Student: The binder covers a patch of loops, strand edges and helix on an FHA domain-containing protein from Cytophagales.

The target's sequence: MPAELGWLIVKDEHTATQTFSLRLGINTVGRMSNVSPSDHMVKTDDKYMSRPHCTIEVRINKQGGINYILQDGAVRPDGTWKVSTNGTYLNGEEARLGEFDRIYLNDGDTVQIGVTKLVLKTLQLAESLQKAYRQVEDMDYGRTVIGFTTV

The starting 92-residue minibinder: SEELKKELKRLKRKGKKLGKKIAKKIEKGEVTEEVEKEIEELRELVREYRKTLAEYGRLGEASEDLYSVHQGLRLIYRILKEMFKEKKEAQQ

Predicted starting complex, target first:
Amino acid sequence: MPAELGWLIVKDEHTATQTFSLRLGINTVGRMSNVSPSDHMVKTDDKYMSRPHCTIEVRINKQGGINYILQDGAVRPDGTWKVSTNGTYLNGEEARLGEFDRIYLNDGDTVQIGVTKLVLKTLQLAESLQKAYRQVEDMDYGRTVIGFTTV
Amino acid sequence: SEELKKELKRLKRKGKKLGKKIAKKIEKGEVTEEVEKEIEELRELVREYRKTLAEYGRLGEASEDLYSVHQGLRLIYRILKEMFKEKKEAQQ
């Protein structure tokens, strides 16, 4: 059985709830299609959702944690990258993701493709402000003490 | 470029500092319009980090650590926003 490393959950008032299990590596997401299928196909009347629309890459990092990396668009069969027609939006932001944006997602992040919202649920269920600050420091504590010799 | 790398460091420091300032105020029960504006300022700093990181990454120079920093800054913003909202609702 392939390991389920996270879930995308359609949470949209106009679309039936659907849950997609994320796998290690590339996970394309888009509107249901027999011709240009995505790894995860949303059953929807949302005409603004592309086939595929966005990509979530699941990687194991050096510390053994799991990264969920969002990009707008997907690779075509010819190997070229194609951004979505209508954009991928994170957490209600007004501006779409740019072509070169790579977003490391957090548990509970909402990704909007077309007019449909999906929520990411990760294996990491507990978050704290202290943990977030440690992440921002890039684990520099103990290597350089500028106050003794660190800040 | 070195300019982009320096900007990422500057934005990281500003975001951390502002985040700690906001956290202390919320912990004291300060759920004011001023704190709400500081949270929005933090959001803008995190957006600036993302934009600068995207350009740095387009040049092929960005490392996993920088994307992890962005992820962390976004998480700080979300937690502070949620803490503020919860404190404000508790005072009603």
């Amino acid at each position: 059985m392939p390991a389920e490393l996270g879930w995308l959950i359609v949470k949209d008032e106009h679309t039936a709830t659907q849950t997609f299990s994320l796998r290690l590596g590339i996970n394309t997401v888009g509107r249901m299609s027999n011709v240009s299928p995505s790894d995860h196909m949303v059953k929807t009347d949302d005409k603004y959702m592309s086939r595929p629309h966005c990509t979530i890459e699941v990687r194991i990092n050096k510390q053994g944690g799991i990264n969920y990396i969002l990009q707008d668009g997907a690779v075509r069969p010819d190997g070229t990258w194609k951004v979505s027609t209508n954009g991928t939006y994170l957490n209600g932001e007004e501006a779409r993701l740019g072509e070169f944006d790579r977003i490391y997602l957090n548990d509970g992040d909402t990704v909007q493709i077309g007019v449909t919202k999906l929520v990411l649920k990760t294996l990491q269920l507990a978050e704290s402000l202290q943990k977030a600050y440690r992440q921002v420091e890039d684990m520099d504590y103990g290597r350089t003490v500028i106050g003794f010799t660190t800040v | 470029s070195e300019e982009l790398k320096k900007e990422l460091k500057r934005l990281k420091r500003k975001g951390k500092k502002l985040g700690k300032k906001i956290a202390k105020k919320i912990e004291k029960g300060e759920v004011t319009e001023e704190v709400e504006k500081e949270i929005e300022e933090l959001r803008e700093l995190v957006r600036e980090y993302r934009k600068t990181l995207a350009e740095y990454g387009r040049l092929g120079e960005a490392s996993e650590d920088l994307y992890s920093v962005h992820q962390g800054l976004r998480l700080i913003y979300r937690i502070l926003k949620e803490m503020f909202k919860e404190k404000k609702e508790a005072q009603q």

What does that surface offer?

Tutor: Aromatic and aliphatic side chains, including target Tyr104, Leu129, Tyr133 and Val136, bordered by acidic ones. The binder's third helix makes most of the contact. The structures and binding effects here are computed, so they are plausible guesses rather than measurements.

Student: Will the target be bound less tightly after the binder replacement p.Ala54Leu?

Tutor: Yes, far less tightly, by prediction. Ala54, in the binder's second helix, rests against target Phe100 and Asp101. Leucine may be too large there, though this variant has no reliable placement to inspect.

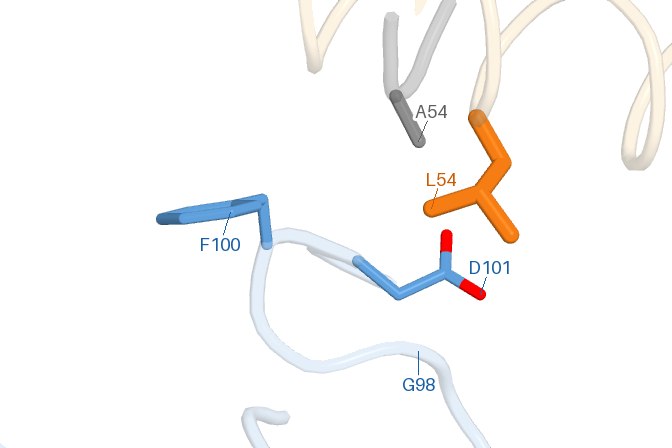
Binder p.Ala54Leu, with the old side chain gray, the new one orange, and target Gly98, Phe100 and Asp101 blue. The close-ups each come from a single predicted structure, whose polar contacts are dashed; the text follows the consensus of the predictions, so the two can differ.

Student: Does p.Lys12Tyr with p.Glu64Arg cost any binding?

Tutor: Yes, much predicted binding is lost. Binder Lys12, in the first helix, touches target Val136, while Glu64, in the third, meets target Asn67 and Tyr104. The new contacts are uncertain, so neither the ring nor the charge reversal can be blamed alone.

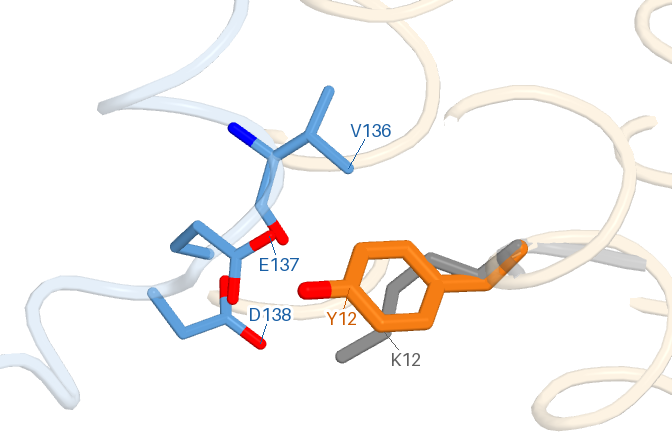
Binder p.Lys12Tyr, overlaid on the earlier pose, near target Val136 and Glu137.

Student: What's the verdict on p.Lys12Leu with p.Ala54Lys?

Tutor: Unfavorable: far weaker modelled binding, with no dependable arrangement. Lysine may crowd target Phe100, but the replacement beside target Val136 could also matter.

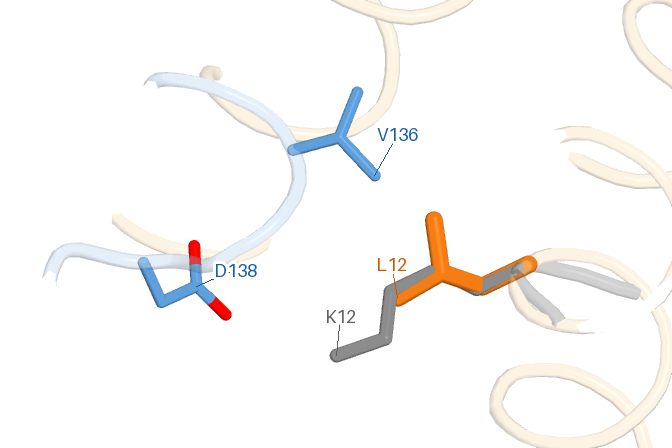
Binder p.Lys12Leu, overlaid on the earlier pose, near target Val136 and Asp138.

Student: Is p.Ala54Glu likely to hurt the interaction?

Tutor: Yes, it is predicted to hurt badly. The fit is unresolved, but glutamate would bring bulk and negative charge beside target Asp101. Size is the simplest explanation covering leucine, lysine and glutamate.

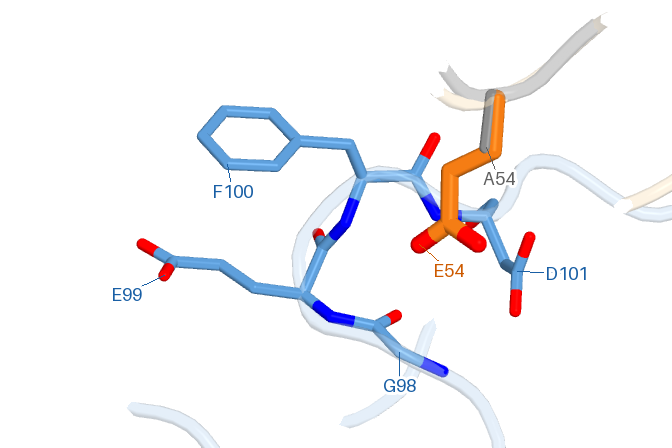
Binder p.Ala54Glu, overlaid on the earlier pose, near target Phe100 and Asp101.

Student: Will binding be looser after p.Glu64Tyr with p.Tyr67Ile?

Tutor: Yes, far looser in the prediction. Both original residues lean on target Tyr104, and binder Tyr67 also on target Arg102. Losing the acid or the flat ring might be responsible, but no trustworthy structure settles it.

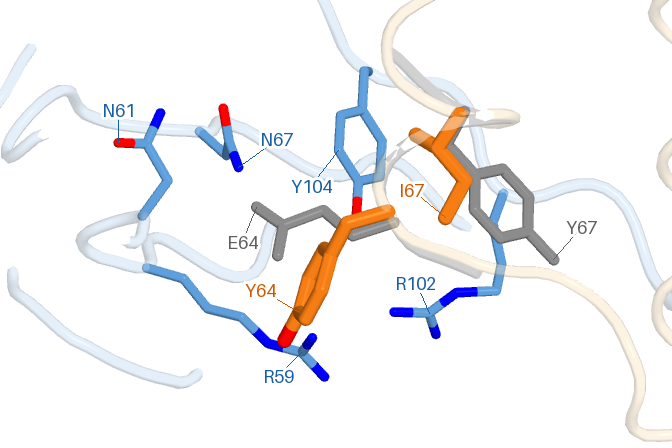
Binder p.Glu64Tyr and p.Tyr67Ile, overlaid on the earlier pose, near target Asn67, Arg102 and Tyr104.

Student: Does p.Arg43Lys with p.Ser68Met cost anything?

Tutor: No, it gains predicted binding and becomes the incumbent, the design that subsequent variants build on and are compared with. Binder position 43 loses its salt bridge to target Glu93. In the third helix, Met68 trades serine's side-chain hydrogen bond to target Gln135 for packing against target Tyr104 and Met139. That nonpolar contact may help, though the pair doesn't isolate it.

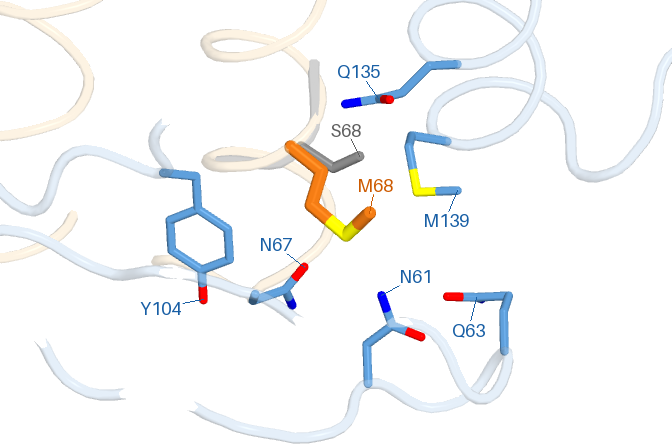
Binder p.Ser68Met near target Tyr104, Gln135 and Met139.

Student: What's the verdict on p.Lys20Val with p.Tyr67Gln?

Tutor: Unfavorable: much weaker computed binding. Binder Val20 still touches target Tyr133 but lacks lysine's salt bridge to target Glu137, and the first helix's backbone hydrogen bonds to that tyrosine disappear. Binder Gln67 keeps the old ring's neighbors and hydrogen-bonds to the backbone of target Arg102, apparently too little compensation.

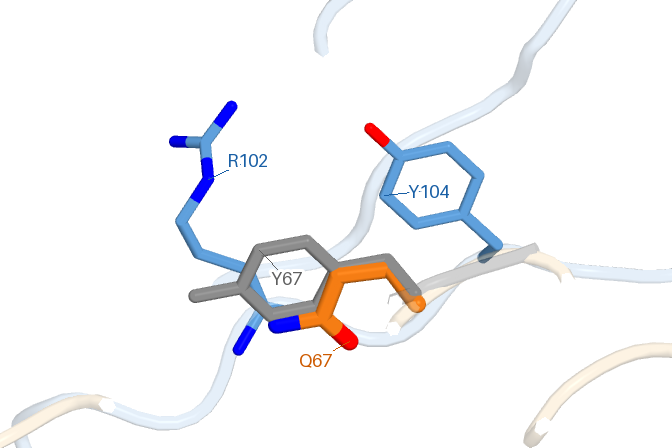
Binder p.Tyr67Gln near target Arg102 and Tyr104.

Student: Is p.Lys20Leu with p.Gln71Phe likely to hurt?

Tutor: Yes, a large loss is expected. Binder Gln71, midway along the third helix, hydrogen-bonds to target Asn106, Gln135 and the Leu105 backbone. Phenylalanine's ring cannot do that, nor can leucine form a salt bridge. Either might matter; the variant's placement is uncertain.

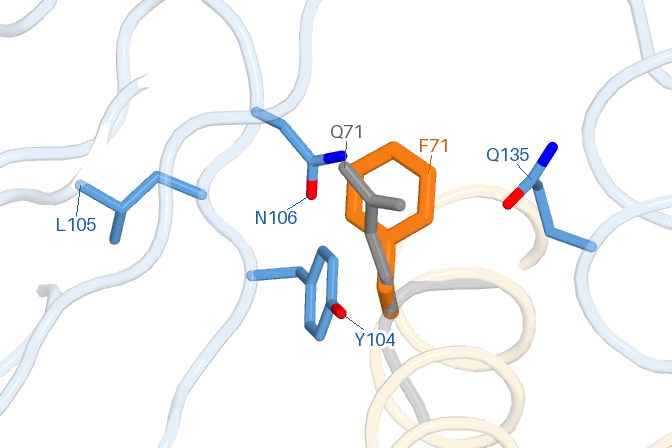
Binder p.Gln71Phe near target Leu105, Asn106 and Gln135.

Student: Will the target be held less tightly after p.Gln71Tyr with p.Ile76Phe?

Tutor: No, about equally tightly as modelled, so the incumbent stays. Binder Tyr71 retains packing without glutamine's hydrogen bonds, and Phe76, like isoleucine, covers target Leu129, Ala132 and Tyr133. The binder shifts, its Glu64 reaching target Arg102 and its Tyr67 target Asp101, which may offset the losses.

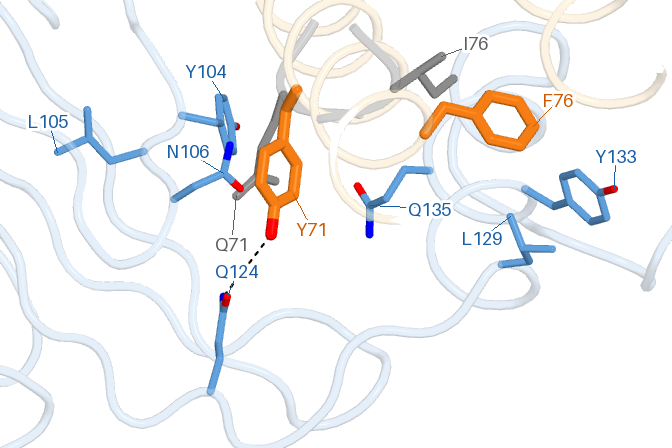
Binder p.Gln71Tyr and p.Ile76Phe near target Tyr104, Asn106, Leu129 and Tyr133.

Student: Does p.Asp65Leu with p.Arg78Asp cost any binding?

Tutor: Yes, predicted binding falls steeply, leaving no credible arrangement. Binder Asp65 touches target Met139, and binder Arg78 forms salt bridges with target Asp109 and Glu127. Aspartate would probably repel those acids, though leucine may contribute too.

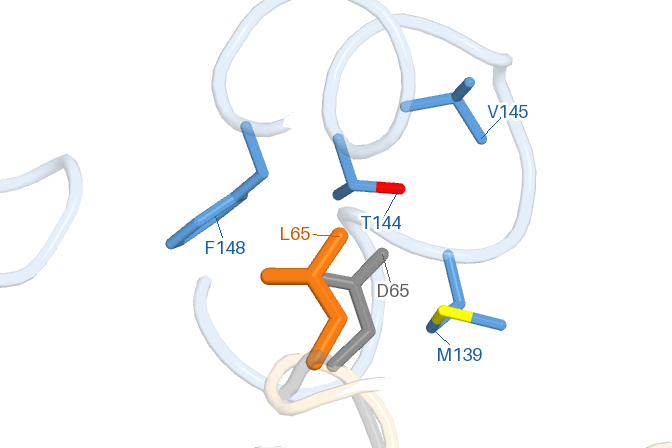
Binder p.Asp65Leu near target Met139, Val145 and Phe148.

Student: What's the verdict on p.Asp65Asn with p.Leu73Lys?

Tutor: Unfavorable: far weaker predicted binding. Binder Leu73 lies against target Val136, a nonpolar partner ill suited to lysine's charge. With the new contacts unknown and position 65 also changed, that explanation is tentative.

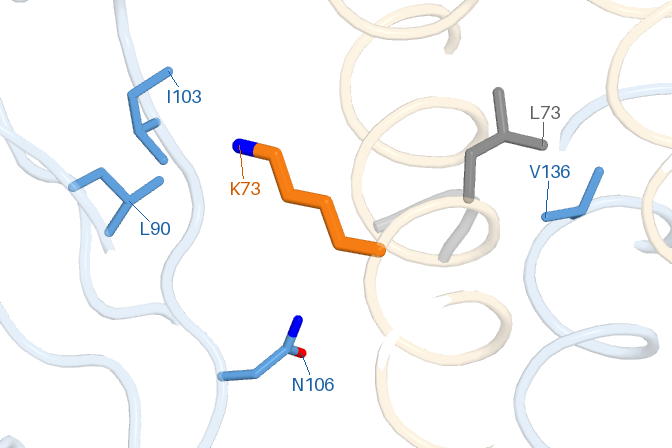
Binder p.Leu73Lys, overlaid on the earlier pose, with target Ile103, Asn106 and Val136.

Student: Is p.Met68Ser likely to hurt?

Tutor: Yes, severely, according to the prediction. Serine regains its hydrogen bond to target Gln135 but gives up the packing against target Tyr104 and Met139. This isolates position 68 and suggests that methionine's nonpolar reach is worth more.

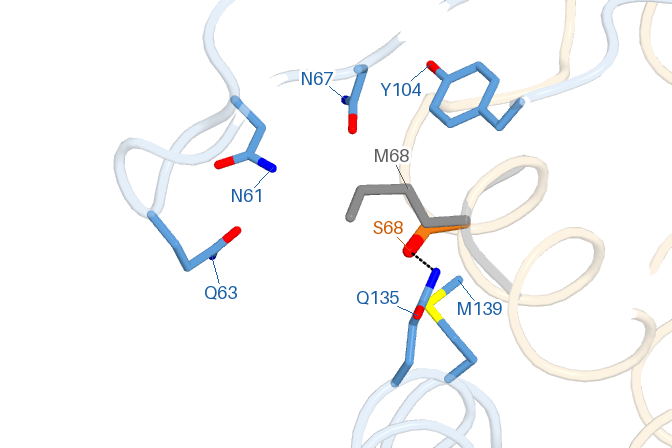
Binder p.Met68Ser near target Tyr104, Gln135 and Met139.

Student: Will binding be looser after p.Glu64Asp?

Tutor: No, tighter as computed, making this the incumbent. The shorter acid keeps its packing and hydrogen bond with target Tyr104, and exchanges a hydrogen bond to target Asn67 for a salt bridge to target Arg59. That charge pairing plausibly explains the gain.

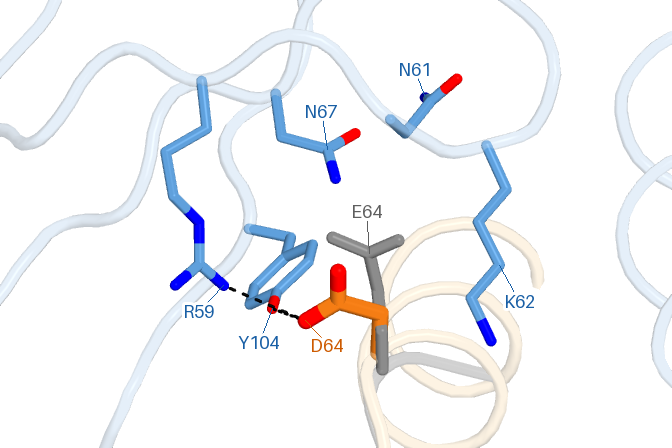
Binder p.Glu64Asp near target Arg59, Asn67 and Tyr104.

Student: Does p.Lys43Arg with p.Leu66His cost anything?

Tutor: No, predicted binding improves, and both replacements enter the incumbent. Neither position contacts the target consistently before or after, and some contacts elsewhere vanish, so the interface doesn't explain this gain.

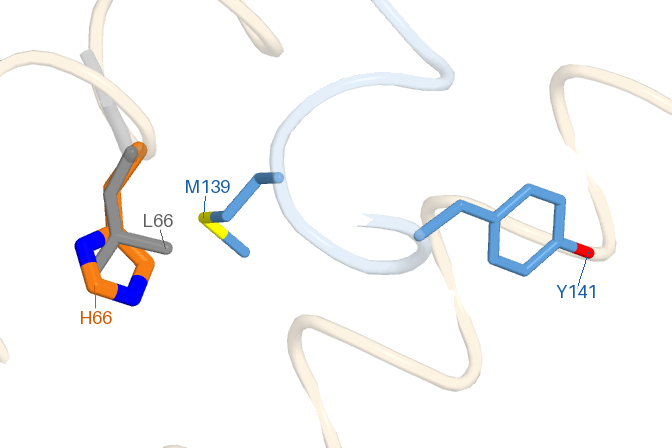
Binder p.Leu66His with target Met139 and Tyr141.

Student: What's the verdict on p.Ala23Gly?

Tutor: Indifferent: no real change in expected binding, so alanine stays. From the first helix it only grazes target Leu129 and Tyr133, and glycine still brushes the latter. The methyl group seems to add little.

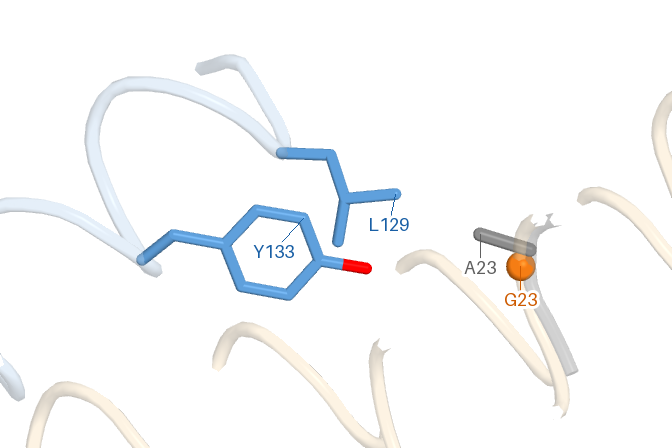
Binder p.Ala23Gly near target Leu129 and Tyr133.

Student: Is p.Asp65Phe with p.Gly72Leu likely to hurt?

Tutor: Yes, modelled binding drops sharply, with no convincing fit. Binder Gly72 skims target Ala132, Gln135 and Val136, so leucine might wedge the helices apart. Phenylalanine, replacing the acid beside target Met139, could also be responsible.

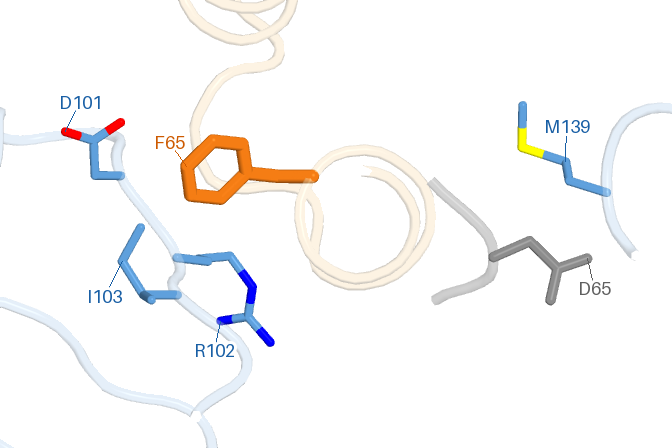
Binder p.Asp65Phe, overlaid on the earlier pose, with target Arg102, Ile103 and Met139.

Student: Will the target be bound less tightly after p.His70Tyr?

Tutor: Yes, less tightly, by prediction. Binder His70 hardly reaches target Ile103, whereas tyrosine presses against it and hydrogen-bonds to target Glu93. Other polar contacts form, but binder Arg50, Arg58 and Ile76 lose packing with target Ile103, Phe100 and Leu129 respectively, perhaps outweighing the gains.

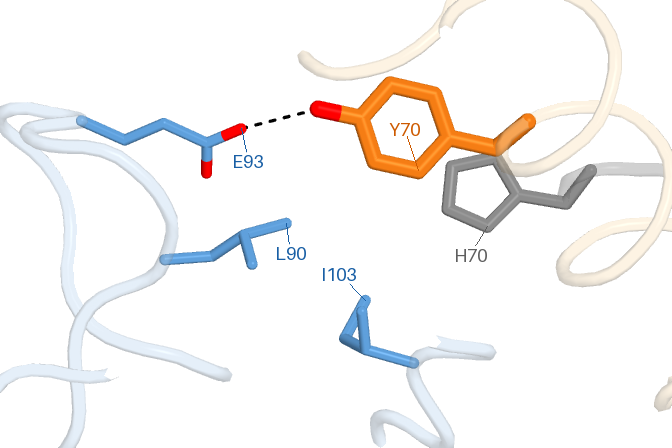
Binder p.His70Tyr near target Leu90, Glu93 and Ile103.

Student: Which design comes out best overall?

Tutor: The one carrying p.Glu64Asp, p.Leu66His and p.Ser68Met, with arginine restored at position 43. It is predicted to bind far better than the start, through a confidently modelled interface.

Its sequence: SEELKKELKRLKRKGKKLGKKIAKKIEKGEVTEEVEKEIEELRELVREYRKTLAEYGRLGEASDDHYMVHQGLRLIYRILKEMFKEKKEAQQ

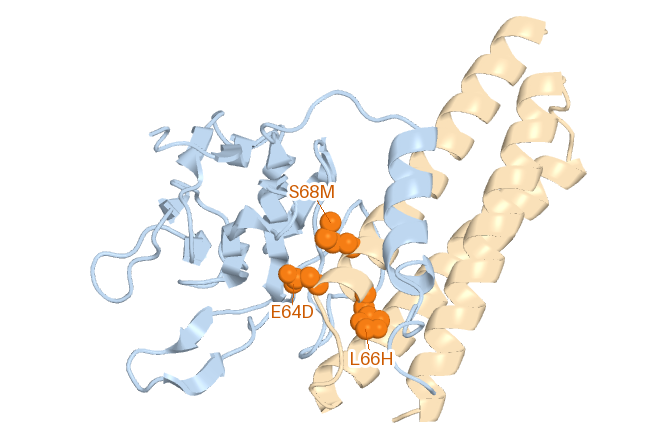
The final complex, with the target pale blue, the binder pale orange, and side chains differing from the start as orange spheres.

Student: So what does this target want from a binder?

Tutor: The predictions favor a third helix combining nonpolar packing with well-placed charges. The clearest preferences are a long nonpolar Met68 against target Tyr104 and a short acidic Asp64 beside target Arg59. Binder Tyr67 adds a ring against target Arg102 and Tyr104, while binder Val69, Leu73, Ile76, Ile79 and Leu80 cover the target's helical face. Binder Arg74 and Arg78 pair with target Asp109, and binder Lys16 and Arg50 meet flanking acids, though none is varied alone. Binder Gln71 supplies hydrogen bonds, yet tyrosine there is tolerated alongside Phe76.

The predictions disfavor enlarging binder Ala54 or putting tyrosine at 70. Less certainly, since the evidence comes from paired replacements, they discourage bulk at 72, charge at 73, an acid at 78, and giving up binder Lys12, Lys20, Asp65 or Tyr67.